Researcher: What surface of the target does this binder cover?

Modeller: A largely helical patch, nonpolar in the middle and charged at its edges, on a putative methyl-accepting chemotaxis sensory transducer from Pseudomonadota. The structures and binding effects are all computed, not measured, and may be mistaken.

Researcher: The target sequence, possibly a single domain, is: MFPPPKRLCDGLPSIGRQGPSKQTGVKAMKGLLSFLEKAGLVKTDLPAVQPPPADEGAPVAGLEPASPAPASAPAPATPIAQDDGMPLKLDDIYASEGVMASAYPAERLLRLVDGLSAMDEATRQMAIRAMDAADESWTISDPLADAAAKVKALAAHAERLRLNLRQLAQETEGQLNAARLRQEQVVGNIRKQIAELEALASRELARAAQETAAHEASLKAVTEQTARELEQVTQASQRLQSLALQFGTPATTTTGE

The starting minibinder is: SSEKLREAEEAERFFREIIAELRELLRKHPDADEEDRAKVRDTIEILEEFLRMVRAKKRRLQS

The two are predicted to dock like this:
């Protein structure tokens, strides 16, 4: 059986260059997370994690004058996003899942079918029959059995990937929660120190106000006493001057009064 | 056994014909995508292997 007139020029796709335009790194990581959300494997709904307002606890000792902290911090060692341009290594997956090497692997049949993609289905079926006729040690069930084993291996690997990513997501969530709690503790301690300093400042202002009031009261008392004394002096002086006016007499004579 | 010989002869003819068609496809489309051309060359290689096998089988059945 031979196929009818070919459409091989139509069946060999003249695919324009379709290089991957996706960039690696951060976009690859976001794409993975989006895939996991669509698959329902990870809840990445970032809650608006708002630390509760610091609860004003009991005052804490440790009232130390603030000195500027040194600004030296170690440079962060941040891992770079994975390079996902590496091809998938299917043979490693098959080996890790215990798939035995086959004398007639499914990939050989896939390559044959791919190369015959321009032919019709009847021609592809004839190729399989001719291969069976050519190789007595082989039936179509051999590569199909290998394919089934590899499908199972790929499903197991996919499940392992999902479990590993779920575990990493849970671990990362725990790390984020721990960082939030550390931040809340540090900020809370700082706010306690601010409250202690404000209380100290209020006590000193109250002390200064008492001292100022005491000085003002003392000055007022002295001012009033001096005013009374000056009044008495003025009155005595006027009485003596009126004697001179009243009995103003010739020079040199001082009457005692 | 004469049925097996006939089957081998049919398979040999089929392999020769399809290999010739695929080689002609490559010749007529030298500017096709290299990935597609490589797939066709790979398939020709596989089919040539089976052609050798069926020819060996024919020789055994004819003895």
């Amino acid at each position: 059986m031979f196929p009818p007139p070919k459409r091989l020029c139509d069946g060999l796709p003249s695919i324009g260059r379709q290089g991957p335009s996706k960039q690696t790194g951060v976009k690859a990581m976001k794409g993975l997370l989006s895939f996991l959300e669509k698959a329902g494997l990870v809840k990445t709904d970032l809650p608006a994690v708002q630390p509760p307002p610091a609860d004003e606890g009991a005052p804490v000792a440790g009232l130390e004058p603030a000195s500027p902290a040194p600004a030296s911090a170690p440079a962060p060692a941040t891992p770079i996003a994975q390079d996902d341009g590496m091809p998938l290594k299917l043979d490693d997956i098959y080996a890790s899942e215990g798939v035995m090497a086959s004398a007639y692997p499914a990939e050989r049949l896939l390559r044959l079918v791919d190369g015959l993609s321009a032919m019709d289905e009847a021609t592809r079926q004839m190729a399989i029959r001719a291969m069976d006729a050519a190789d007595e040690s082989w039936t179509i069930s051999d590569p199909l059995a290998d394919a089934a084993a590899k499908v199972k291996a790929l499903a197991a690997h996919a499940e392992r990937l999902r479990l590993n990513l779920r575990q990493l997501a849970q671990e990362t969530e725990g790390q984020l929660n721990a960082a939030r709690l550390r931040q809340e503790q540090v900020v809370g301690n700082i706010r306690k120190q601010i409250a202690e300093l404000e209380a100290l400042a209020s006590r000193e202002l109250a002390r200064a106000a008492q001292e100022t009031a005491a000085h003002e009261a003392s000055l007022k008392a002295v001012t009033e006493q001096t005013a009374r004394e000056l009044e008495q002096v003025t009155q005595a002086s006027q009485r003596l001057q009126s004697l001179a006016l009243q009995f103003g007499t010739p020079a040199t004579t001082t009457t005692g009064e | 056994s004469s049925e097996k010989l006939r089957e081998a002869e049919e398979a040999e003819r089929f392999f020769r014909e399809i290999i010739a068609e695929l080689r002609e496809l490559l010749r007529k489309h030298p500017d096709a995508d290299e990935e597609d051309r490589a797939k066709v060359r790979d398939t020709i290689e596989i089919l040539e292997e089976f052609l050798r096998m069926v020819r060996a089988k024919k020789r055994r059945l004819q003895s």

How do they meet?

Modeller: The binder has 63 residues, so any higher number belongs to the target. Its first helix lays Phe14, Phe15, Ile18 and Leu22 across a patch that includes Met119, Ala130 and Met131. Its second runs from Gly115, past Leu112 and Arg108, to Asp135 and Glu136.

Researcher: What does changing the binder's methionine 53 to lysine do?

Modeller: It is predicted to boost binding greatly. Met53, on the second helix, rests against Asp135 in a target loop. Lysine keeps that contact and adds a salt bridge, so the gain probably comes from pairing opposite charges. Binder Ile46 also picks up Leu112. This mutant becomes the parent sequence.

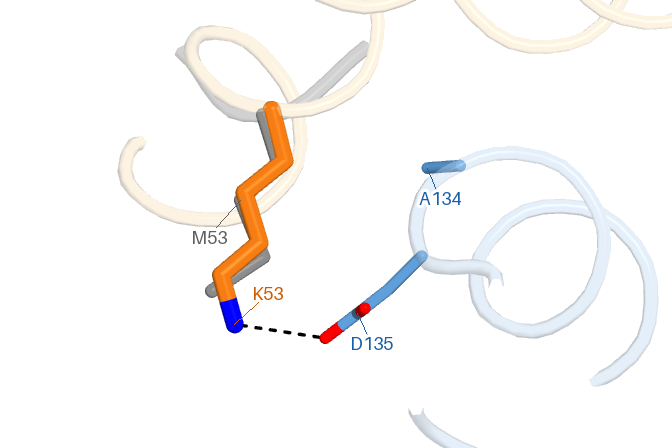
Methionine 53 to lysine beside Ala134 and Asp135, with the old side chain gray, the new one orange and target residues blue. Here and below, any dashes link polar atoms that lie close in one sampled model; a bond that most other predictions lack is treated as absent in the text.

Researcher: And lysine 39 to arginine, on the same helix?

Modeller: The mutant underperforms the parent sequence in silico. Lys39 grazes Asp114 and Gly115, whereas arginine sits more firmly against Asp114. The binder shifts, its Leu25 reaching target Phe2 and its Leu22 leaving Leu116. The charge is unchanged, so the repositioning may be the cost.

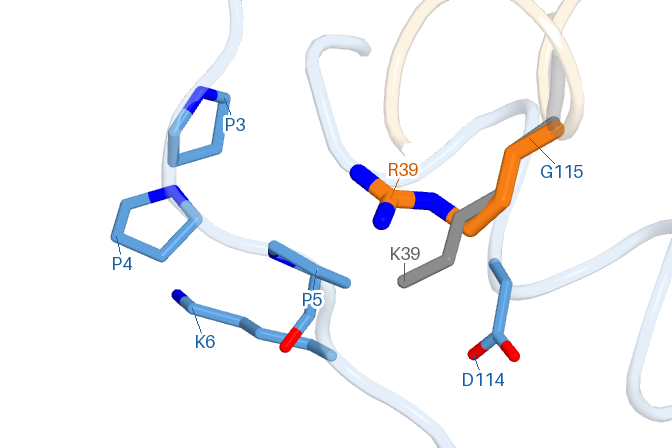
Lysine 39 to arginine near the target's Asp114, Gly115 and Pro3 through Lys6.

Researcher: What about isoleucine 46 to tyrosine, phenylalanine 50 to leucine and arginine 60 to tyrosine together?

Modeller: The predicted effect is strongly negative. On the second helix, Ile46 meets Arg108 and Leu112, Phe50 meets Met131 and Asp135, and Arg60 has no lasting partner. The mutant cannot be placed reliably, so its contacts offer no explanation.

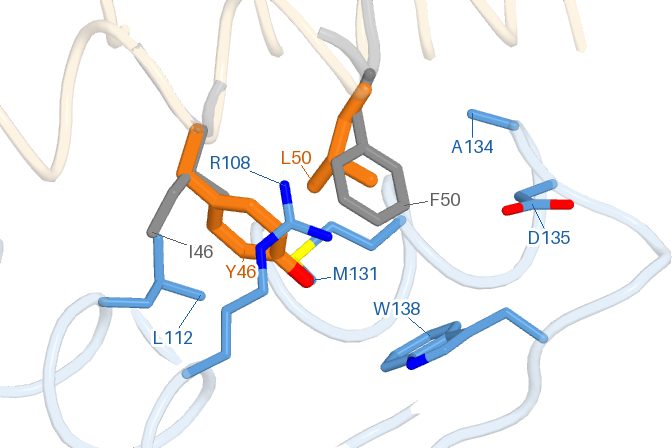
Isoleucine 46 to tyrosine and phenylalanine 50 to leucine, overlaid on the parent pose near Arg108, Leu112, Met131 and Asp135.

Researcher: How does lysine 39 to glutamine fare?

Modeller: It is predicted to diminish binding sharply. Like arginine, glutamine leans on Asp114 while the binder shifts and Leu22 loses Leu116. It also removes a positive charge beside an aspartate, which may explain the larger penalty.

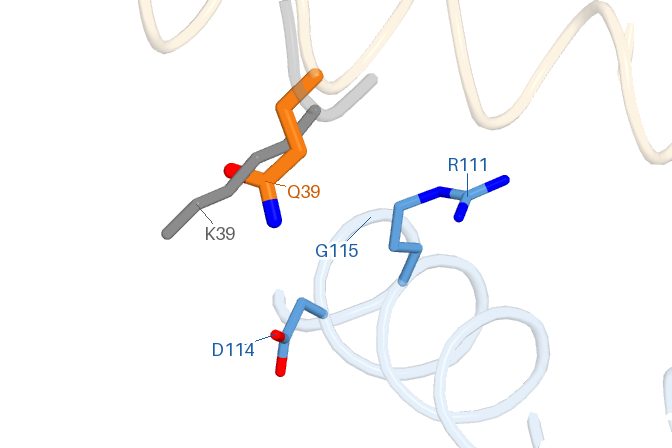
Lysine 39 to glutamine beside Arg111, Asp114 and Gly115.

Researcher: What of threonine 43 to alanine, phenylalanine 50 to tryptophan and valine 54 to alanine, all on the second helix?

Modeller: This mutant outperforms in silico and becomes the parent sequence, with Lys53 retained. Ala43 stays against Leu112 and Gly115, giving up threonine's contact with Leu116 and its hydrogen bond to the Arg111 backbone. Trp50 keeps Met131 and Asp135, and its larger ring system reaches Trp138. Ala54 only brushes Ala134, where valine made fuller contact. Elsewhere, binder Ile18 gains Leu116. Broader aromatic packing plausibly outweighs the losses, but no substitution can be credited alone.

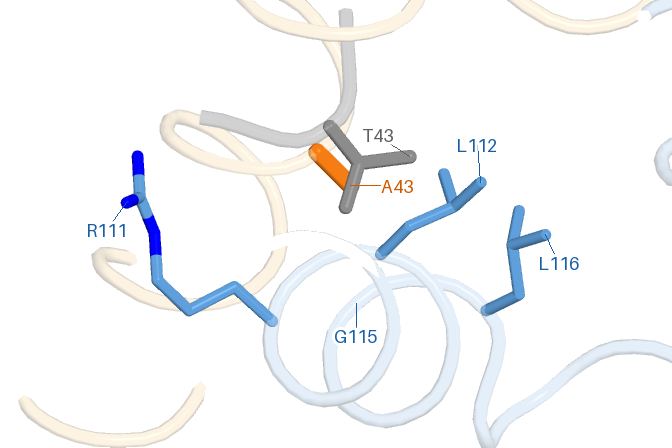
Threonine 43 to alanine among Arg111, Leu112, Gly115 and Leu116.

Researcher: And lysine 39 to arginine with isoleucine 46 to valine and leucine 47 to isoleucine?

Modeller: The predicted effect is negative. Lys39 now rests on Asp114 in the parent sequence, and arginine makes only glancing contact there. The shorter Val46 scarcely reaches Arg108, Arg111 and Leu112, all of which isoleucine covers, while Ile47 keeps Leu112. Binder Asp42 loses its salt bridge to Arg111. The second helix seems to fit more loosely.

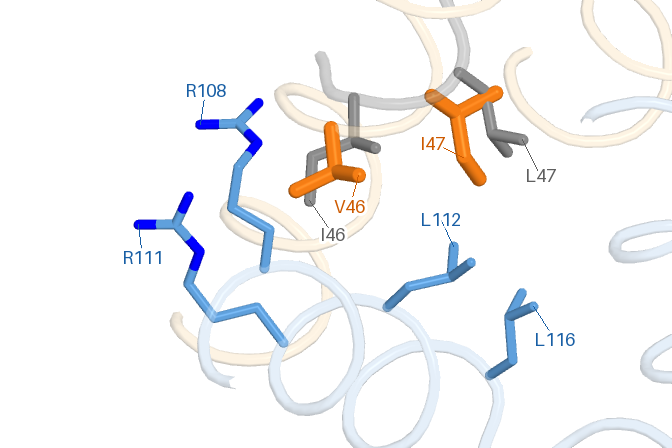
Isoleucine 46 to valine and leucine 47 to isoleucine near Arg108, Arg111, Leu112 and Leu116.

Researcher: What happens with tryptophan 50 to valine alone?

Modeller: It underperforms by a wide margin in silico. Valine retains Met131 but reaches neither Asp135 nor Trp138. The first helix loses contacts too, and a new salt bridge from binder Arg60 to Glu136 does not compensate. This suggests that position 50 needs a large ring to span its site.

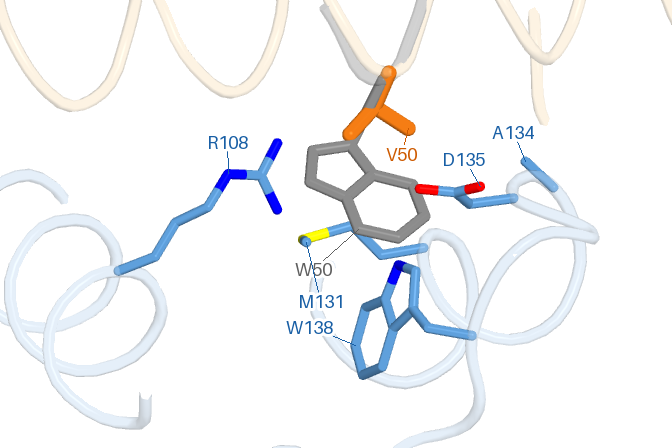
Tryptophan 50 to valine near Met131, Asp135 and Trp138.

Researcher: And serine 2 to glycine?

Modeller: The predicted effect is neutral. At this tip of the first helix, neither residue holds a stable contact with the target. The parent sequence keeps serine.

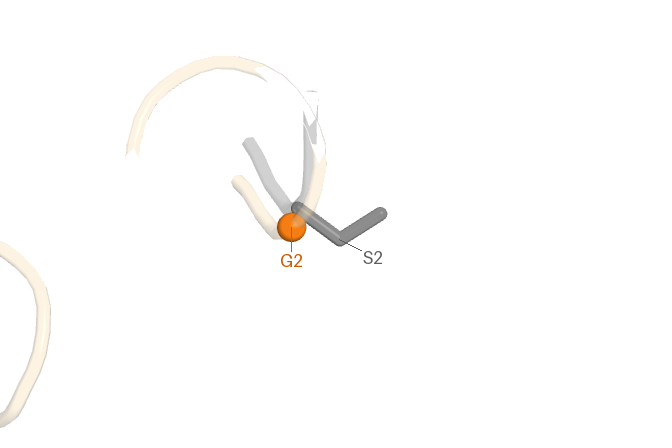
Serine 2 to glycine, with no target residue near enough to show.

Researcher: How about aspartate 36 to methionine, early in the second helix?

Modeller: It performs about level in silico and is not kept. Aspartate skims the target's Phe2, Pro3 and Pro4, and methionine skims Ser117 instead. Apparently neither light contact contributes much.

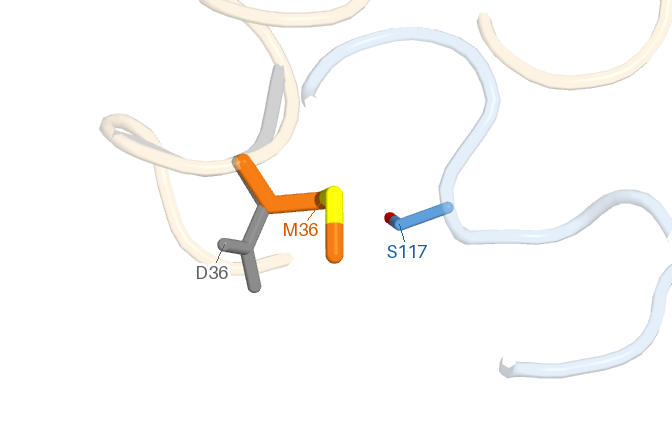
Aspartate 36 to methionine near Ser117, with the parent binder overlaid on the new pose.

Researcher: What comes of isoleucine 18 to phenylalanine, leucine 25 to methionine and glutamate 49 to leucine?

Modeller: Together they are predicted to diminish binding. On the first helix, Phe18 keeps Leu116 and Met119 and adds Thr123, which binder Phe14 loses. Met25 touches target Met1, as leucine does. On the second helix, Leu49 lies against Arg108 but cannot form glutamate's salt bridge. Either the lost charge pair or competition between the rings could be responsible.

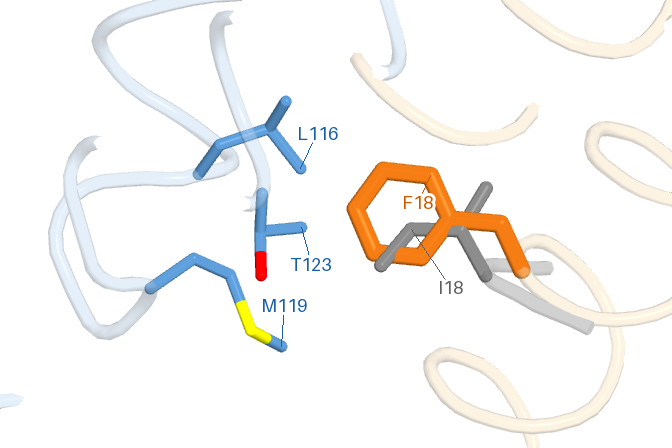
Isoleucine 18 to phenylalanine beside Leu116, Met119 and Thr123.

Researcher: And alanine 11 to leucine, lysine 39 to tyrosine and glutamate 49 to leucine?

Modeller: The mutant underperforms severely in silico. In the parent sequence, Ala11 on the first helix sits against Ala130, Lys39 against Asp114, and Glu49 pairs with Arg108. No dependable arrangement emerges for the mutant, so added bulk and lost charges are only candidate causes.

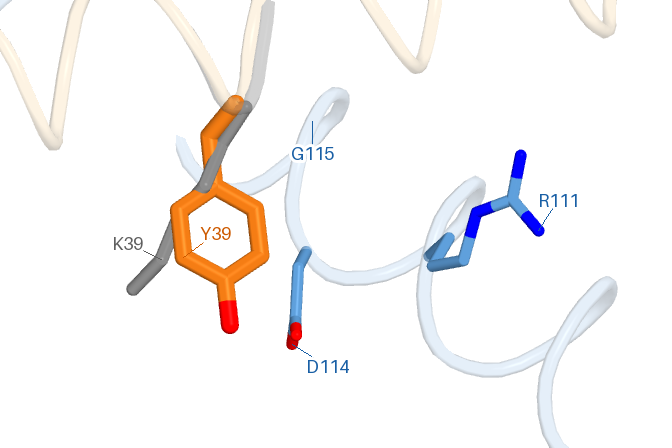
Lysine 39 to tyrosine, overlaid on the parent pose near Arg111, Asp114 and Gly115.

Researcher: What does leucine 22 to valine do?

Modeller: Predicted binding is essentially unchanged, and leucine stays. The shorter valine only grazes Leu116 and Met119, which leucine covers, and binder Ile18 loses Leu116 as well. The contacts don't explain this tolerance, but it cautions against blaming other mutants' results on a lost Leu116 contact alone.

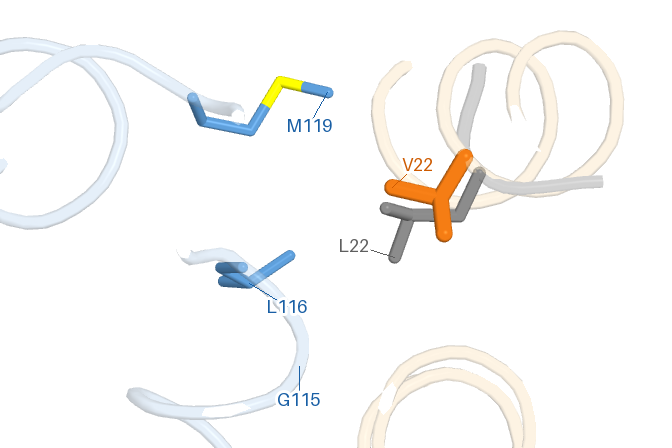
Leucine 22 to valine near Gly115, Leu116 and Met119.

Researcher: What about histidine 29 to tyrosine, aspartate 36 to valine and alanine 43 to aspartate?

Modeller: The predicted effect is very negative, and the mutant's placement is uncertain. In the parent sequence, His29, in a loop, touches target Met1, Asp36 is peripheral, and Ala43 nestles against Leu112 and Gly115. Burying a carboxylate in that nonpolar spot would probably be costly, though its effect is not isolated.

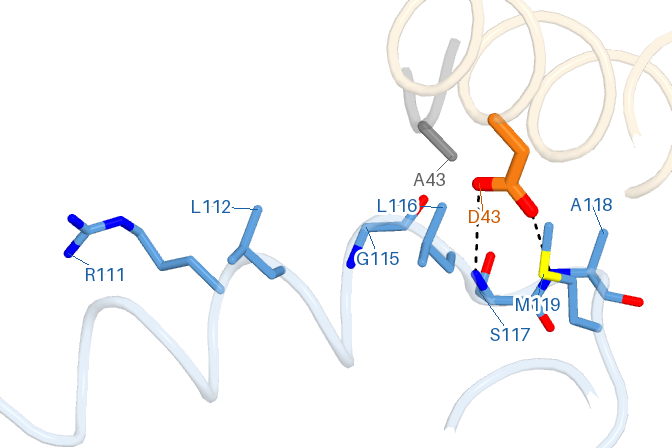
Alanine 43 to aspartate among Arg111, Leu112, Gly115 and Leu116.

Researcher: And phenylalanine 15 to tyrosine, glutamate 49 to tyrosine and tryptophan 50 to aspartate?

Modeller: They are predicted to diminish binding greatly, leaving no trustworthy pose. The substitutions alter the ring facing Ala130 and Met131, remove the charge paired with Arg108, and replace the ring beside Asp135 and Trp138 with a small acid. That acid might repel Asp135, but any of the three could contribute.

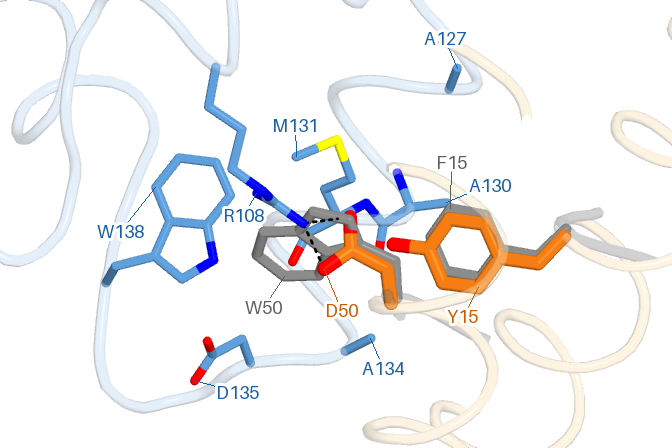
Phenylalanine 15 to tyrosine and tryptophan 50 to aspartate near Ala130, Met131, Asp135 and Trp138.

Researcher: How do phenylalanine 14 to valine, isoleucine 18 to arginine and lysine 57 to arginine fare?

Modeller: This mutant underperforms heavily in silico. Val14 keeps Met126 and Ala130 but loses Thr123 and Ala127. Arg18 trades Leu116 for Thr123 and brings a charge beside Met119. On the second helix, Arg57 preserves lysine's salt bridge to Glu136 and hydrogen bond to the Ala133 backbone, although binder Lys53 loses packing against Asp135. Poorer nonpolar coverage by the first helix is a plausible cause.

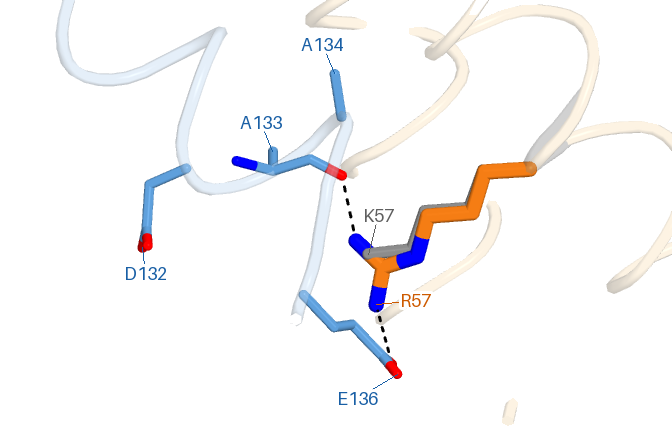
Lysine 57 to arginine beside Asp132, Ala133, Ala134 and Glu136.

Researcher: What of glutamate 7 to phenylalanine, aspartate 36 to phenylalanine and tryptophan 50 to valine?

Modeller: The predicted effect is large and negative. The binder shifts. On the first helix, Phe7 meets the target's Phe2 and Ala133, where glutamate only brushes Ala133, and Phe36 finds target Leu12. Val50 again keeps just Met131. That substitution is very damaging alone, so it may suffice here, and the new contacts bring no rescue.

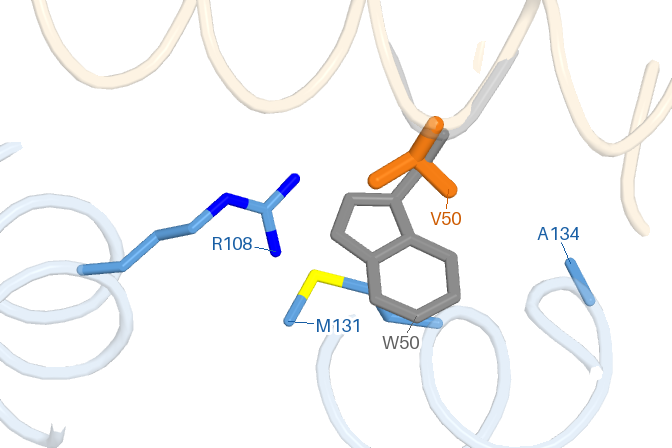
Tryptophan 50 to valine near Arg108, Met131 and Ala134, with the parent binder overlaid on the new pose.

Researcher: And phenylalanine 15 to tyrosine by itself?

Modeller: It is predicted to diminish binding steeply. Tyrosine forms hydrogen bonds to the backbone of Ala127 and Met131, but its packing moves from Met131 to Ala127. Binder Ala11 and Phe14 both lose Ala130, and Phe14 also loses Thr123. Accommodating the hydroxyl seems to cost more in surrounding packing than its hydrogen bonds return.

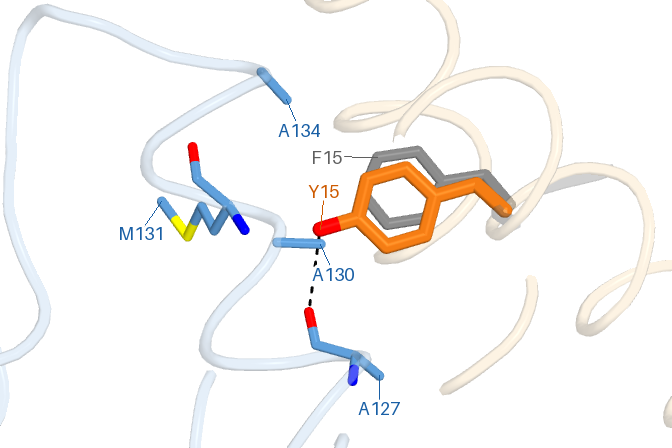
Phenylalanine 15 to tyrosine among Ala127, Ala130, Met131 and Ala134.

Researcher: What about phenylalanine 14 to glycine, isoleucine 46 to glutamate and lysine 53 to serine?

Modeller: The mutant underperforms in silico. Gly14 keeps only a faint contact with Met126, and Ser53 loses the salt bridge to Asp135. Glu46 gives up Leu112 but forms salt bridges with Arg108 and Arg111, while binder Asp42 loses its own to Arg111. The new charge pairs apparently fail to cover the losses.

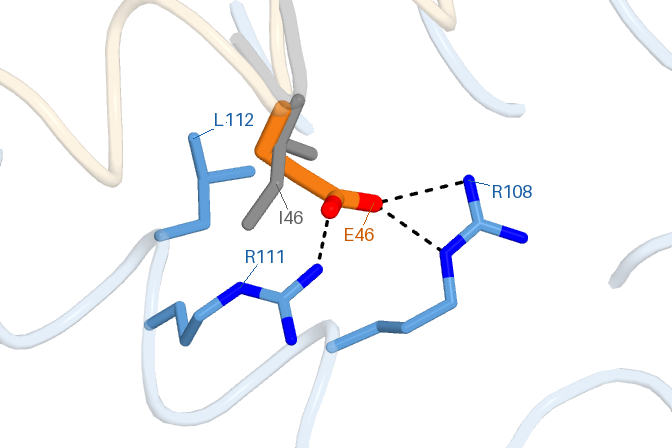
Isoleucine 46 to glutamate beside Arg108, Arg111 and Leu112.

Researcher: Which design comes out best overall?

Modeller: The one combining methionine 53 to lysine, threonine 43 to alanine, phenylalanine 50 to tryptophan and valine 54 to alanine. It far outperforms the starting design in silico, with a confidently predicted interface. Its sequence is: SSEKLREAEEAERFFREIIAELRELLRKHPDADEEDRAKVRDAIEILEEWLRKARAKKRRLQS

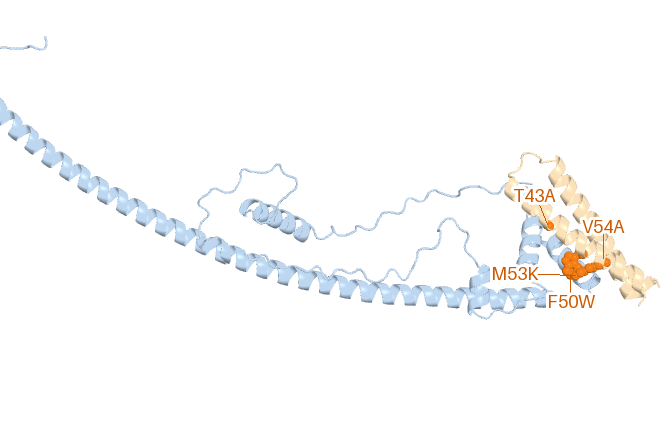
The final complex, with the target pale blue, the binder pale orange and the substituted side chains as orange spheres.

Researcher: So what does this target want from a binder?

Modeller: The predictions favor a nonpolar center bordered by matching charges. Single substitutions give the clearest evidence: a large aromatic at binder position 50 spanning Met131 and Trp138, phenylalanine at 15 against Ala130 and Met131, lysine at 53 for Asp135, and lysine at 39 near Asp114.

Combined substitutions point more tentatively to an aromatic at 14, isoleucines at 18 and 46, a small uncharged residue at 43, and glutamate at 49 for Arg108. The modelled interface also pairs binder Asp42 with Arg111 and Lys57 with Glu136. Positions 2, 22 and 36 tolerate their single substitutions.

The predictions argue against shrinking Trp50, adding a hydroxyl to Phe15, replacing Lys39 and, less certainly, putting charges into the nonpolar center. They favor keeping that center intact over adding contacts at its edges.